The target is the transcriptional regulator HTH-type FeoC domain-containing protein from Prosthecochloris, possibly just one domain of it.

Target sequence: MSLVDLKDYLQKRKRVSIGDLSIHFRTSSTALEPMLEHWVRKGSVQKVAHEGCCQGTHVGCSCGGNHQEWYEWTGG

Starting antibody Fv, with heavy (HC) and light (LC) chains each numbered sequentially: VH: EVQLVESGGGLVQPGGSLRLSCAASGFTIRNFSMTWVRQAPGKGLEWVSYIFSGKGHTYYADSVKGRFTISRDNSKNTLYLQMNSLRAEDTAVYYCARLPILNTEYHEEVWGQGTLVTVSS VL: DIQMTQSPSSLSASVGDRVTITCQASQDVRNYVNWYQQKPGKAPKLLIYDADNLATGVPSRFSGSGSGTDFTFTISSLQPEDIATYYCQQDLYLPFTFGQGTKVEIK

The predicted pose of the binder on its target:
């Protein structure tokens, strides 16, 4: 899979977790991260705060190692 | 002020090794994607290698894959290019560059001055 | 690999002239073409990114246009400091590839 495939999928999905990308492309998070960083650098995608953890509280949050990163199409 | 300074170029025999350094100042190298680009004497530009921010995943041009290794030492704020099994066609000026992050204050692409590598008997 | 073919290979023009350089990609690269300036003995400098966006601090006499396979770089009024070799580069497909360069000289 290519930089183009990743971009087109993000443009279609608008917002997707790195876990969902890994499943869809059958590609490890480690291999996807540099491709995502390319599109973040280009201003087409932004990394967003992870969901389902540490939401809106004054208490410290401990998400351990299950923290997922999300990516959002910015249309740039 | 943001600056990149390459060093480590020189004359080496075919089959030899060199390590190029790219010392960064004015920014934290870990936070940026970095690249090496080379230019043979009198020729155009050729992309060599790419290291991504964060975990530092890497890419290489086919012409250097398996022979060159891009890396960084975050404690020294320095990017490296380890060049092994050098060939005459690797003779070039080698530039490092910091790739921009558009829509941020880091939107400038920054290049070093280059360092000459000559591979010759 | 995607070949980027520049035209012309060199040109000579007078101060104040409009200069146009073209770049053709061997396949569709959408808008992902960058233009670099390289003065003798210096590192390349990014002028235009993603076909038509002016990089920060670059004079407005430089511009770019195109999409797909055909791209154009223009200097609206050539200045003495614009003597350089200009390169197009695509960065949609790995490996990222440069054109062969266009040398611009002043008469």
């Amino acid at each position: 899979m290519s930089l183009v495939d990743l971009k087109d999928y993000l443009q279609k999905r608008k917002r997707v977790s790195i876990g969902d990308l890994s499943i869809h492309f059958r590609t490890s998070s480690t291999a996807l991260e540099p491709m995502l960083e390319h599109w973040v650098r280009k201003g087409s995608v932004q990394k967003v705060a992870h969901e389902g953890c540490c939401q809106g509280t004054h208490v410290g949050c401990s998400c351990g190692g299950n923290h997922q990163e999300w990516y959002e199409w910015t249309g740039g | 002020e943001v600056q990149l300074v390459e060093s480590g170029g020189g004359l080496v025999q075919p089959g030899g090794s060199l390590r190029l350094s790219c010392a960064a100042s004015g920014f934290t190298i870990r936070n940026f994607s970095m690249t090496w680009v080379r230019q043979a004497p009198g020729k155009g530009l050729e992309w060599v290698s790419y290291i991504f921010s964060g975990k530092g995943h890497t890419y290489y041009a086919d012409s250097v894959k398996g022979r060159f290794t891009i890396s960084r030492d975050n404690s020294k704020n320095t990017l490296y290019l380890q060049m092994n099994s050098l060939r005459a066609e690797d003779t070039a000026v080698y530039y490092c560059a910091r790739l921009p992050i558009l829509n941020t204050e880091y939107h400038e692409e920054v290049w070093g001055q280059g360092t000459l590598v000559t591979v010759s008997s | 690999d995607i070949q980027m073919t520049q035209s012309p290979s060199s040109l000579s023009a007078s101060v104040g002239d409009r200069v146009t350089i073209t770049c053709q990609a061997s396949q569709d690269v959408r808008n992902y073409v960058n233009w670099y300036q390289q003065k003798p003995g210096k590192a390349p400098k990014l002028l235009i990114y993603d076909a038509d966006n002016l990089a920060t601090g670059v004079p407005s006499r430089f511009s770019g246009s195109g999409s797909g396979t055909d791209f154009t770089f223009t200097i609206s009024s050539l200045q003495p400091e614009d003597i350089a070799t200009y390169y197009c580069q695509q960065d949609l497909y790995l490996p990222f590839t440069f054109g062969q360069g266009t040398k611009v000289e002043i008469k």

Every structure and outcome here is a computed prediction, not a laboratory measurement.

Is HC Ser53His predicted to enhance affinity, reduce it or leave it unchanged? It leaves it about unchanged. In CDR-H2, the serine hydrogen-bonds to target Glu37 through both backbone and side chain. Histidine gives up those bonds and rests against the same glutamate, which may compensate. The starting design remains the current lead.

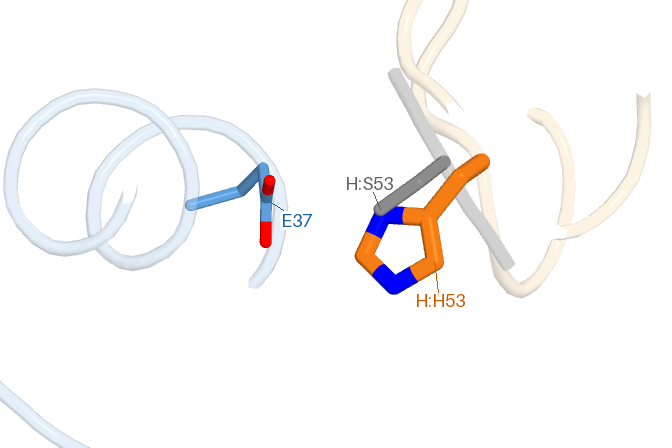
HC Ser53His beside target Glu37, with the old side chain in gray, the new one in orange and target residues in blue. These views use one predicted model apiece and draw its polar contacts as dashes; the description keeps to bonds found in a majority of the models.

Is predicted binding lower or higher after LC Tyr32Ile + Leu94Phe + Phe96Arg? Much lower, and the complex can no longer be modelled reliably. In the current lead, LC Tyr32 lies against target Lys7 and Trp39, LC Leu94 grazes target Leu3, and LC Phe96 contacts target Leu3 and His38. Removing both rings and putting a charge beside a leucine could be costly, but no single substitution can be blamed.

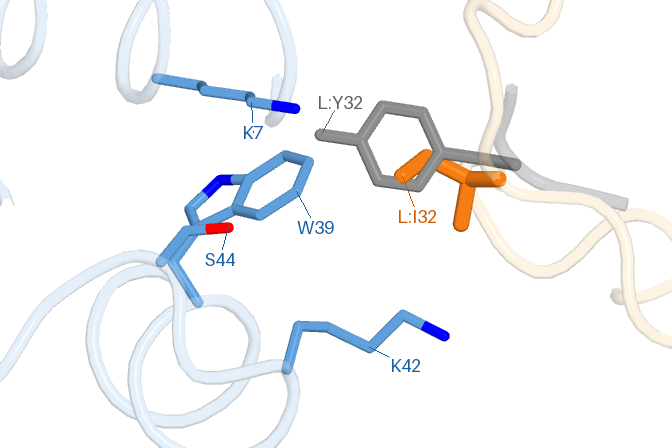
LC Tyr32Ile with target Lys7, Trp39, Lys42 and Ser44.

Following HC Phe52Trp + Ser53Phe + Leu99Arg, how does the candidate compare with the current lead? It is predicted to bind far worse, with no dependable placement on the target. HC Phe52 and Ser53 normally meet the target helix at Pro34 and Glu37, where larger rings may not fit. HC Leu99, in CDR-H3, leans on target Arg41, so arginine there could add repulsion.

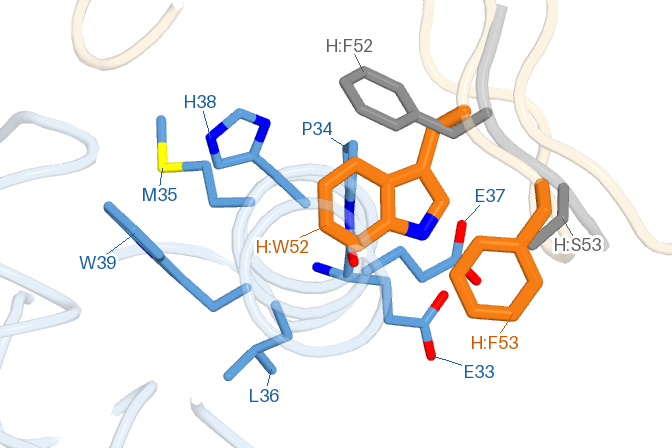
HC Phe52Trp + Ser53Phe overlaid on the earlier pose, with target Glu33 through Trp39.

Is HC Phe52Leu + Ser53Asn a neutral change for predicted binding? No, it is strongly detrimental, and the binding geometry becomes uncertain. Leucine stays hydrophobic but lacks the flat face that phenylalanine offers target Pro34 and Glu37. Asparagine can hydrogen-bond, though perhaps not from the angle serine uses to reach that glutamate.

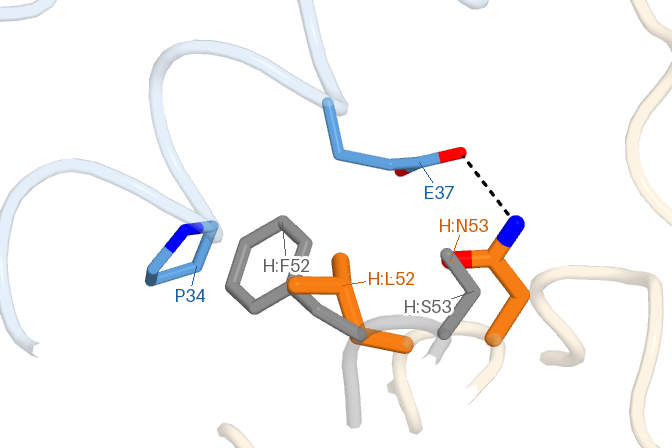
HC Phe52Leu + Ser53Asn near target Pro34 and Glu37.

Could HC Tyr50Phe + Leu102Ile with LC Asp91Leu cost the binder some of its grip? Yes, the predicted grip loosens sharply, leaving no trustworthy model of the complex. LC Asp91, in CDR-L3, forms a salt bridge with target Lys42 that leucine cannot make, as well as a backbone hydrogen bond to target His38. HC Leu102 touches the same lysine and bonds backbone to backbone with target Arg41, which HC Tyr50 only brushes. The lost charge is a plausible cause, though it is not isolated.

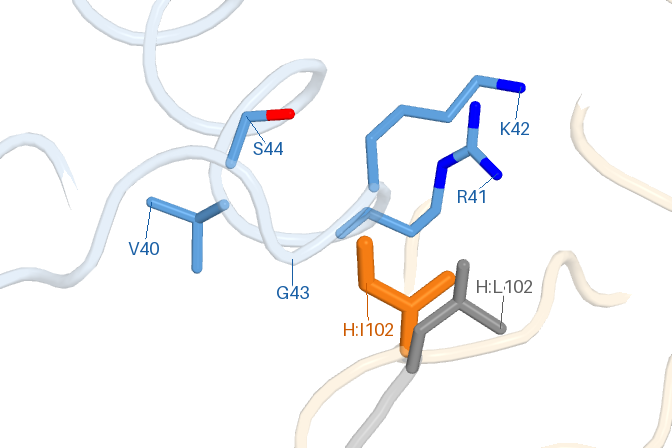
HC Leu102Ile overlaid on the earlier pose, with target Val40 through Ser44.

Would dropping HC His57Phe + Leu102Asp from the panel mean missing a better binder? No, predicted binding falls steeply and no convincing arrangement emerges. HC His57 sits against target Pro34, and phenylalanine would remove its polar atoms. Aspartate at HC 102 might seem suited to target Arg41 and Lys42, but leucine's role there is a backbone bond and side-chain packing, which a short, charged group may serve poorly.

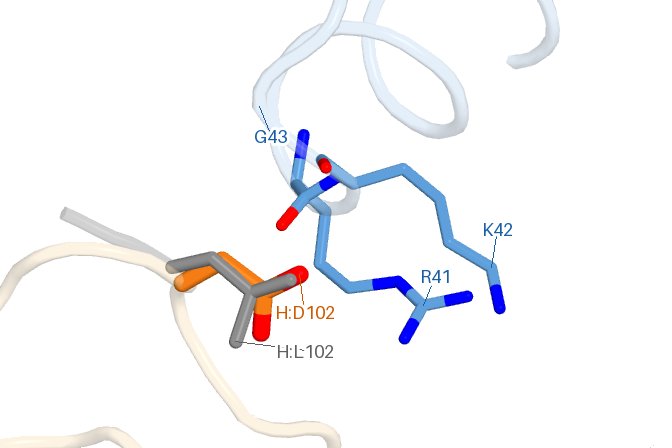
HC Leu102Asp near target Arg41, Lys42 and Gly43.

How would you categorise the predicted effect of HC Phe52Met on affinity? It is affinity-reducing. Methionine keeps the contacts with target Pro34 and Glu37 and even reaches target Glu33, so lost contacts do not explain the decline. A rigid ring probably fits this helix surface better than a flexible chain does.

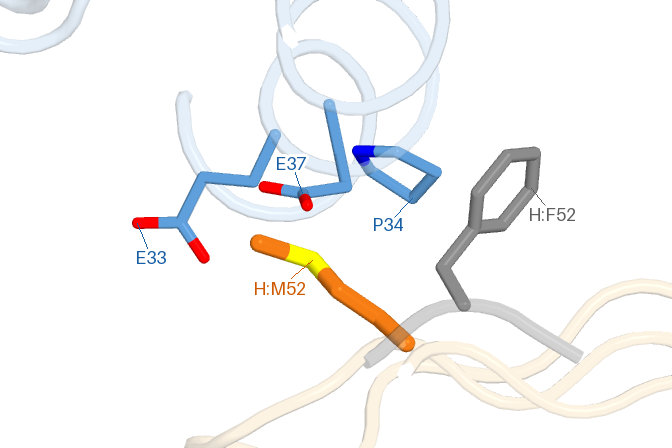
HC Phe52Met with target Glu33, Pro34 and Glu37.

Does HC Phe52Glu + Leu102Ile lower or raise predicted binding? It lowers it greatly, and the antibody has no reliable position on the target. Glutamate replaces the ring with a negative charge near target Glu33 and Glu37, where repulsion is likely. Isoleucine branches close to the backbone and might disturb the bond from HC 102 to target Arg41.

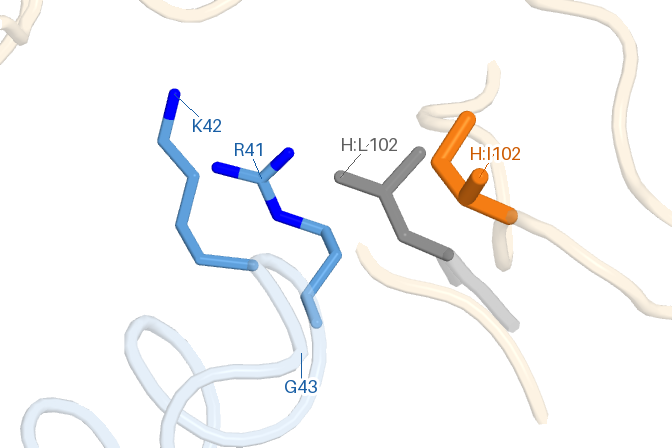
HC Leu102Ile overlaid on the earlier pose, with target Arg41, Lys42 and Gly43.

With HC Phe52Tyr, how does binding compare with that of the current lead? It is predicted to be better, and this candidate becomes the current lead. Tyrosine keeps the ring against target Pro34 and Glu37 and extends to target Glu33. Methionine reached that residue too, so the benefit probably comes from keeping the aromatic shape while adding a hydroxyl suited to polar surroundings.

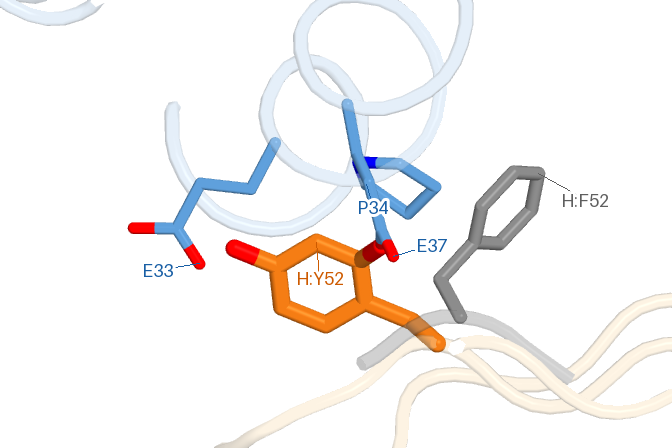
HC Phe52Tyr with target Glu33, Pro34 and Glu37.

Is LC Arg30Glu + Tyr32Glu neutral as far as predicted binding goes? No, it is beneficial, and both substitutions are carried forward. In CDR-L1, Arg30 paired with target Asp8 but also sat near the positive target Lys7. Glutamate reverses this, bridging to the lysine while lying close to the aspartate. LC Glu32 keeps tyrosine's contacts with target Lys7 and Trp39 and adds salt bridges to target Lys7 and Lys42.

Nearby, LC Asn31 gains a hydrogen bond to target Lys7, while other packing contacts come and go. An acidic loop appears to suit these lysines, although the credit belongs to the pair of substitutions.

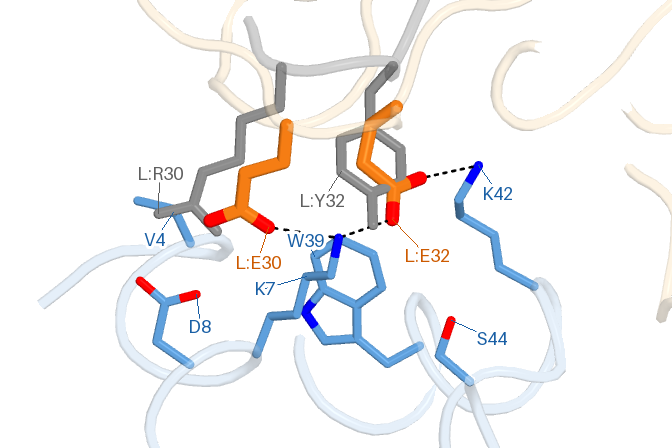
LC Arg30Glu + Tyr32Glu with target Val4, Lys7, Asp8, Trp39, Lys42 and Ser44.

Might LC Glu32Asp + Phe96Tyr weaken the hold on the target? Yes, the predicted hold is far weaker. Aspartate has the same charge but is one carbon shorter, and it loses the salt bridges to target Lys7 and Lys42, only skimming target Trp39 and Lys42. LC Tyr96 trades packing against target Leu3 and His38 for a hydrogen bond to that histidine. Either change may matter, but the contacts suggest that charge needs enough reach.

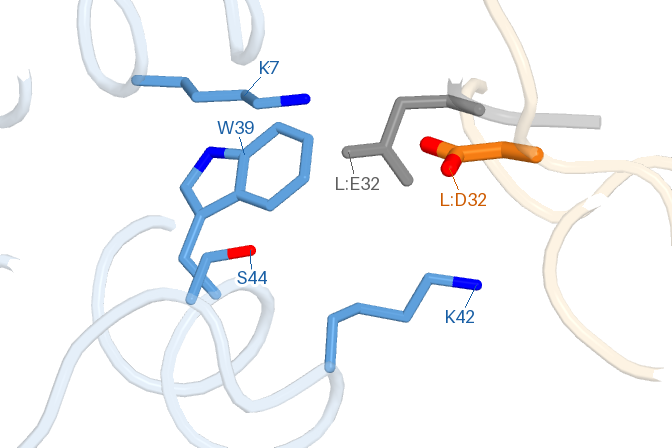
LC Glu32Asp with target Lys7, Trp39, Lys42 and Ser44.

Would leaving out HC Tyr52Leu + Lys55His mean overlooking a better binder? No, predicted binding declines severely, and the modelled complex is unreliable. In the current lead, HC Lys55 makes only glancing contact with target Glu33, while HC Tyr52 lies against target Pro34 and His38. Losing the ring is the likelier problem, in line with the earlier substitutions at HC 52.

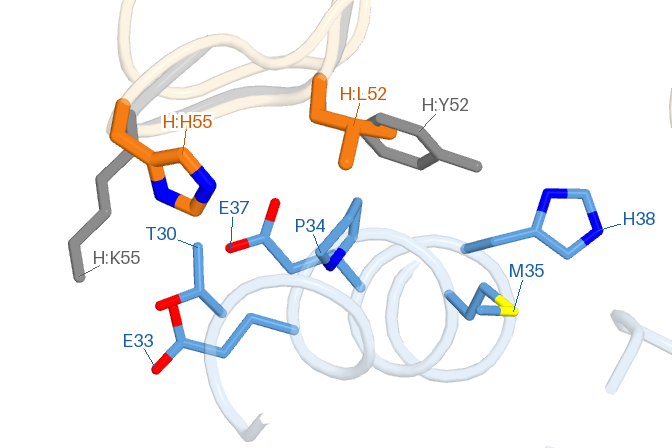
HC Tyr52Leu + Lys55His overlaid on the earlier pose, with target Thr30, Glu33, Pro34, Met35, Glu37 and His38.

Does HC His57Tyr count as affinity-enhancing, affinity-reducing or affinity-neutral in the prediction? It is roughly neutral, so the current lead stays. Both rings rest against target Pro34, and the larger tyrosine finds no new partner in this candidate.

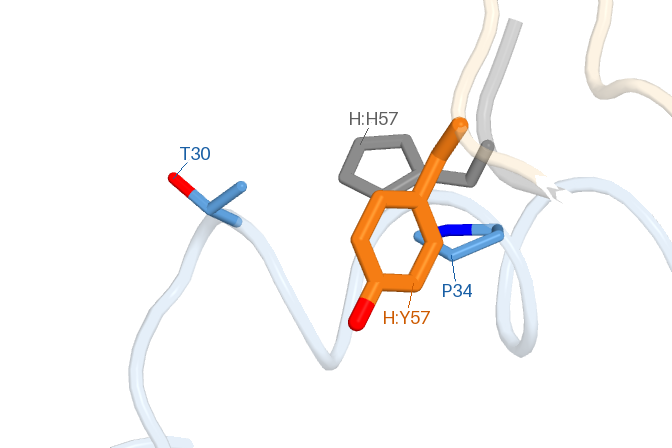
HC His57Tyr near target Thr30 and Pro34.

Is predicted binding lower or higher with HC Gly54Lys + His57Tyr + Ile101Trp? Higher, and the trio joins the current lead. HC Ile101 touched only target Arg41, whereas tryptophan's broad ring spreads across target Glu37, Val40 and Arg41. HC Tyr57 now contacts target Thr30 and Ala31 as well as Pro34, and hydrogen-bonds to the threonine's backbone.

HC Lys54 replaces a glycine that had no lasting contact and lands near target Lys47, an unpromising meeting of like charges. Wider aromatic coverage plausibly explains the gain, but HC Tyr57 was neutral alone and neither of the other substitutions is tested separately.

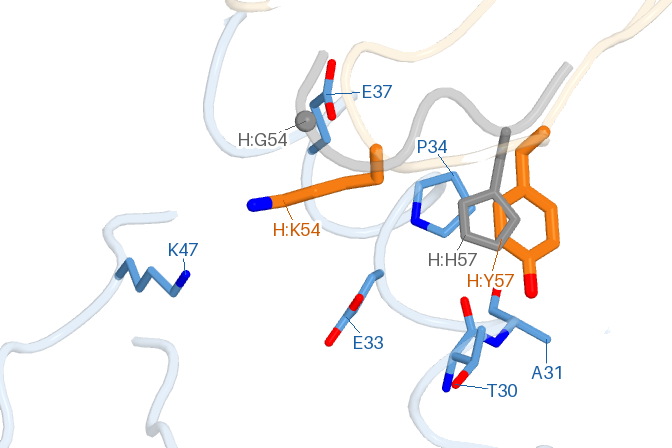
HC Gly54Lys + His57Tyr with target Thr30, Ala31, Glu33, Pro34, Glu37 and Lys47.

After HC Ser33Glu + Glu105Gly, how does the candidate measure up to the current lead? It is predicted to bind much worse. HC Ser33, in CDR-H1, hydrogen-bonds to target Glu37. Glutamate gains a salt bridge to target Arg41 but puts a like charge beside Glu37. HC Tyr50 also loses its hydrogen bond to that arginine, and HC Trp101 loses touch with target Glu37. HC 105 has no stable contact before or after, so any effect there is probably indirect.

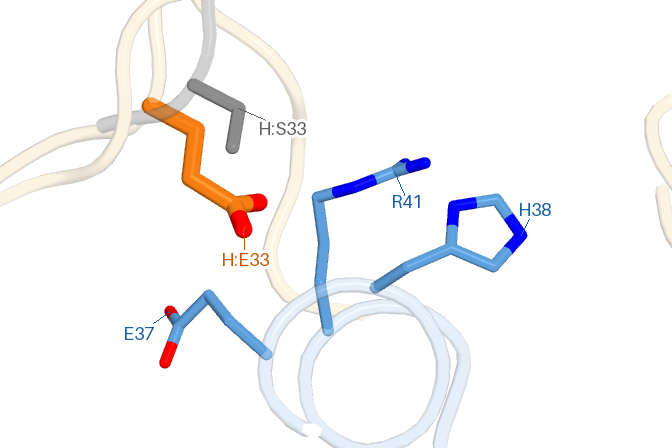
HC Ser33Glu with target Glu37, His38 and Arg41.

Is HC Phe32Tyr + Ser33Glu neutral for predicted binding? No, it is detrimental. HC 32 gives up a faint contact with target Glu37, and HC Glu33 again pairs with target Arg41 while crowding Glu37. The same HC Tyr50 and Trp101 contacts disappear, despite new CDR-H3 contacts with target Arg41 and Gly43. The repetition suggests that this salt bridge displaces more than it adds.

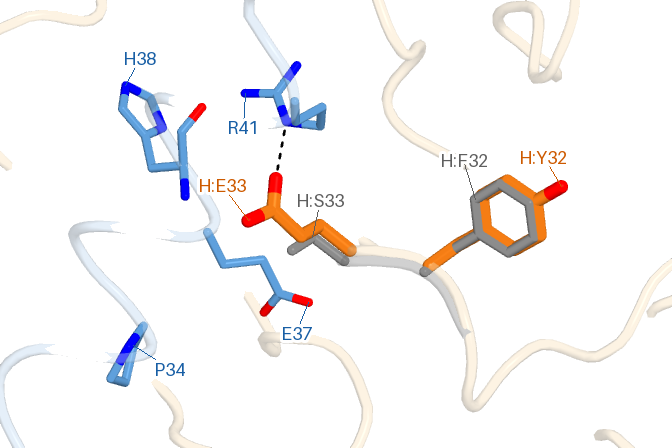
HC Phe32Tyr + Ser33Glu with target Pro34, Glu37, His38 and Arg41.

Could HC Tyr52Asn + Ser53Gly with LC Phe96His loosen the binder's grip? Yes, the predicted grip loosens greatly, and the antibody shifts on the target. HC Asn52 still touches target Pro34 and bonds to its backbone, but no longer covers target Glu37. HC Gly53 loses serine's hydrogen bonds to that glutamate, and LC His96 fails to keep the contacts with target Leu3 and His38. The hydrogen bonds from HC Ser33 and Tyr50 vanish too, so the damage appears widely spread.

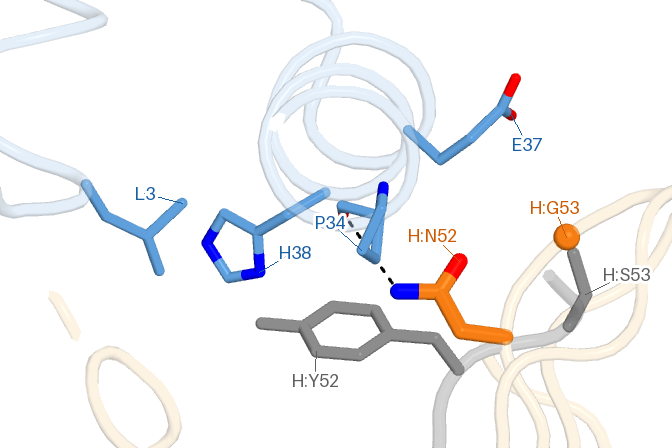
HC Tyr52Asn + Ser53Gly with target Leu3, Pro34, Glu37 and His38.

The best design overall carries HC Phe52Tyr + Gly54Lys + His57Tyr + Ile101Trp and LC Arg30Glu + Tyr32Glu. It is predicted to bind far better than the starting antibody, with a confidently modelled interface.

Final sequence: VH: EVQLVESGGGLVQPGGSLRLSCAASGFTIRNFSMTWVRQAPGKGLEWVSYIYSKKGYTYYADSVKGRFTISRDNSKNTLYLQMNSLRAEDTAVYYCARLPWLNTEYHEEVWGQGTLVTVSS VL: DIQMTQSPSSLSASVGDRVTITCQASQDVENEVNWYQQKPGKAPKLLIYDADNLATGVPSRFSGSGSGTDFTFTISSLQPEDIATYYCQQDLYLPFTFGQGTKVEIK

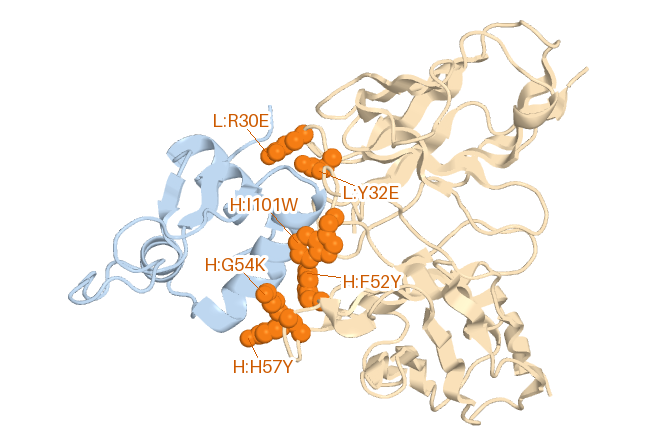
The final complex, with the target in pale blue, the binder in pale orange and side chains that differ from the start as orange spheres.

Against this target, the predictions favor aromatic cover along the helical surface from Thr30 to Arg41. The clearest single preference is tyrosine at HC 52, over target Pro34 and Glu37, with HC Tyr57 and Trp101 supported as part of a combination. Small hydroxyl side chains at HC 33 and 53 hydrogen-bond to target Glu37, though histidine is tolerated at HC 53. HC Tyr50, Leu99 and the backbone of Leu102 hold target Arg41.

On the light chain, the predictions favor acids that reach target Lys7 and Lys42: glutamates at LC 30 and 32, alongside LC Asp50 and Asp91. Hydrophobic LC Leu92, Tyr93, Leu94 and Phe96 cover target Leu3, Val4, His38 and Trp39.

The predictions argue against a non-aromatic residue at HC 52 and an acid at HC 33, beside target Glu37. Shortening LC Glu32 or replacing LC Asp91, LC Phe96 or HC Leu102 also looks risky, although those changes appear only in combinations.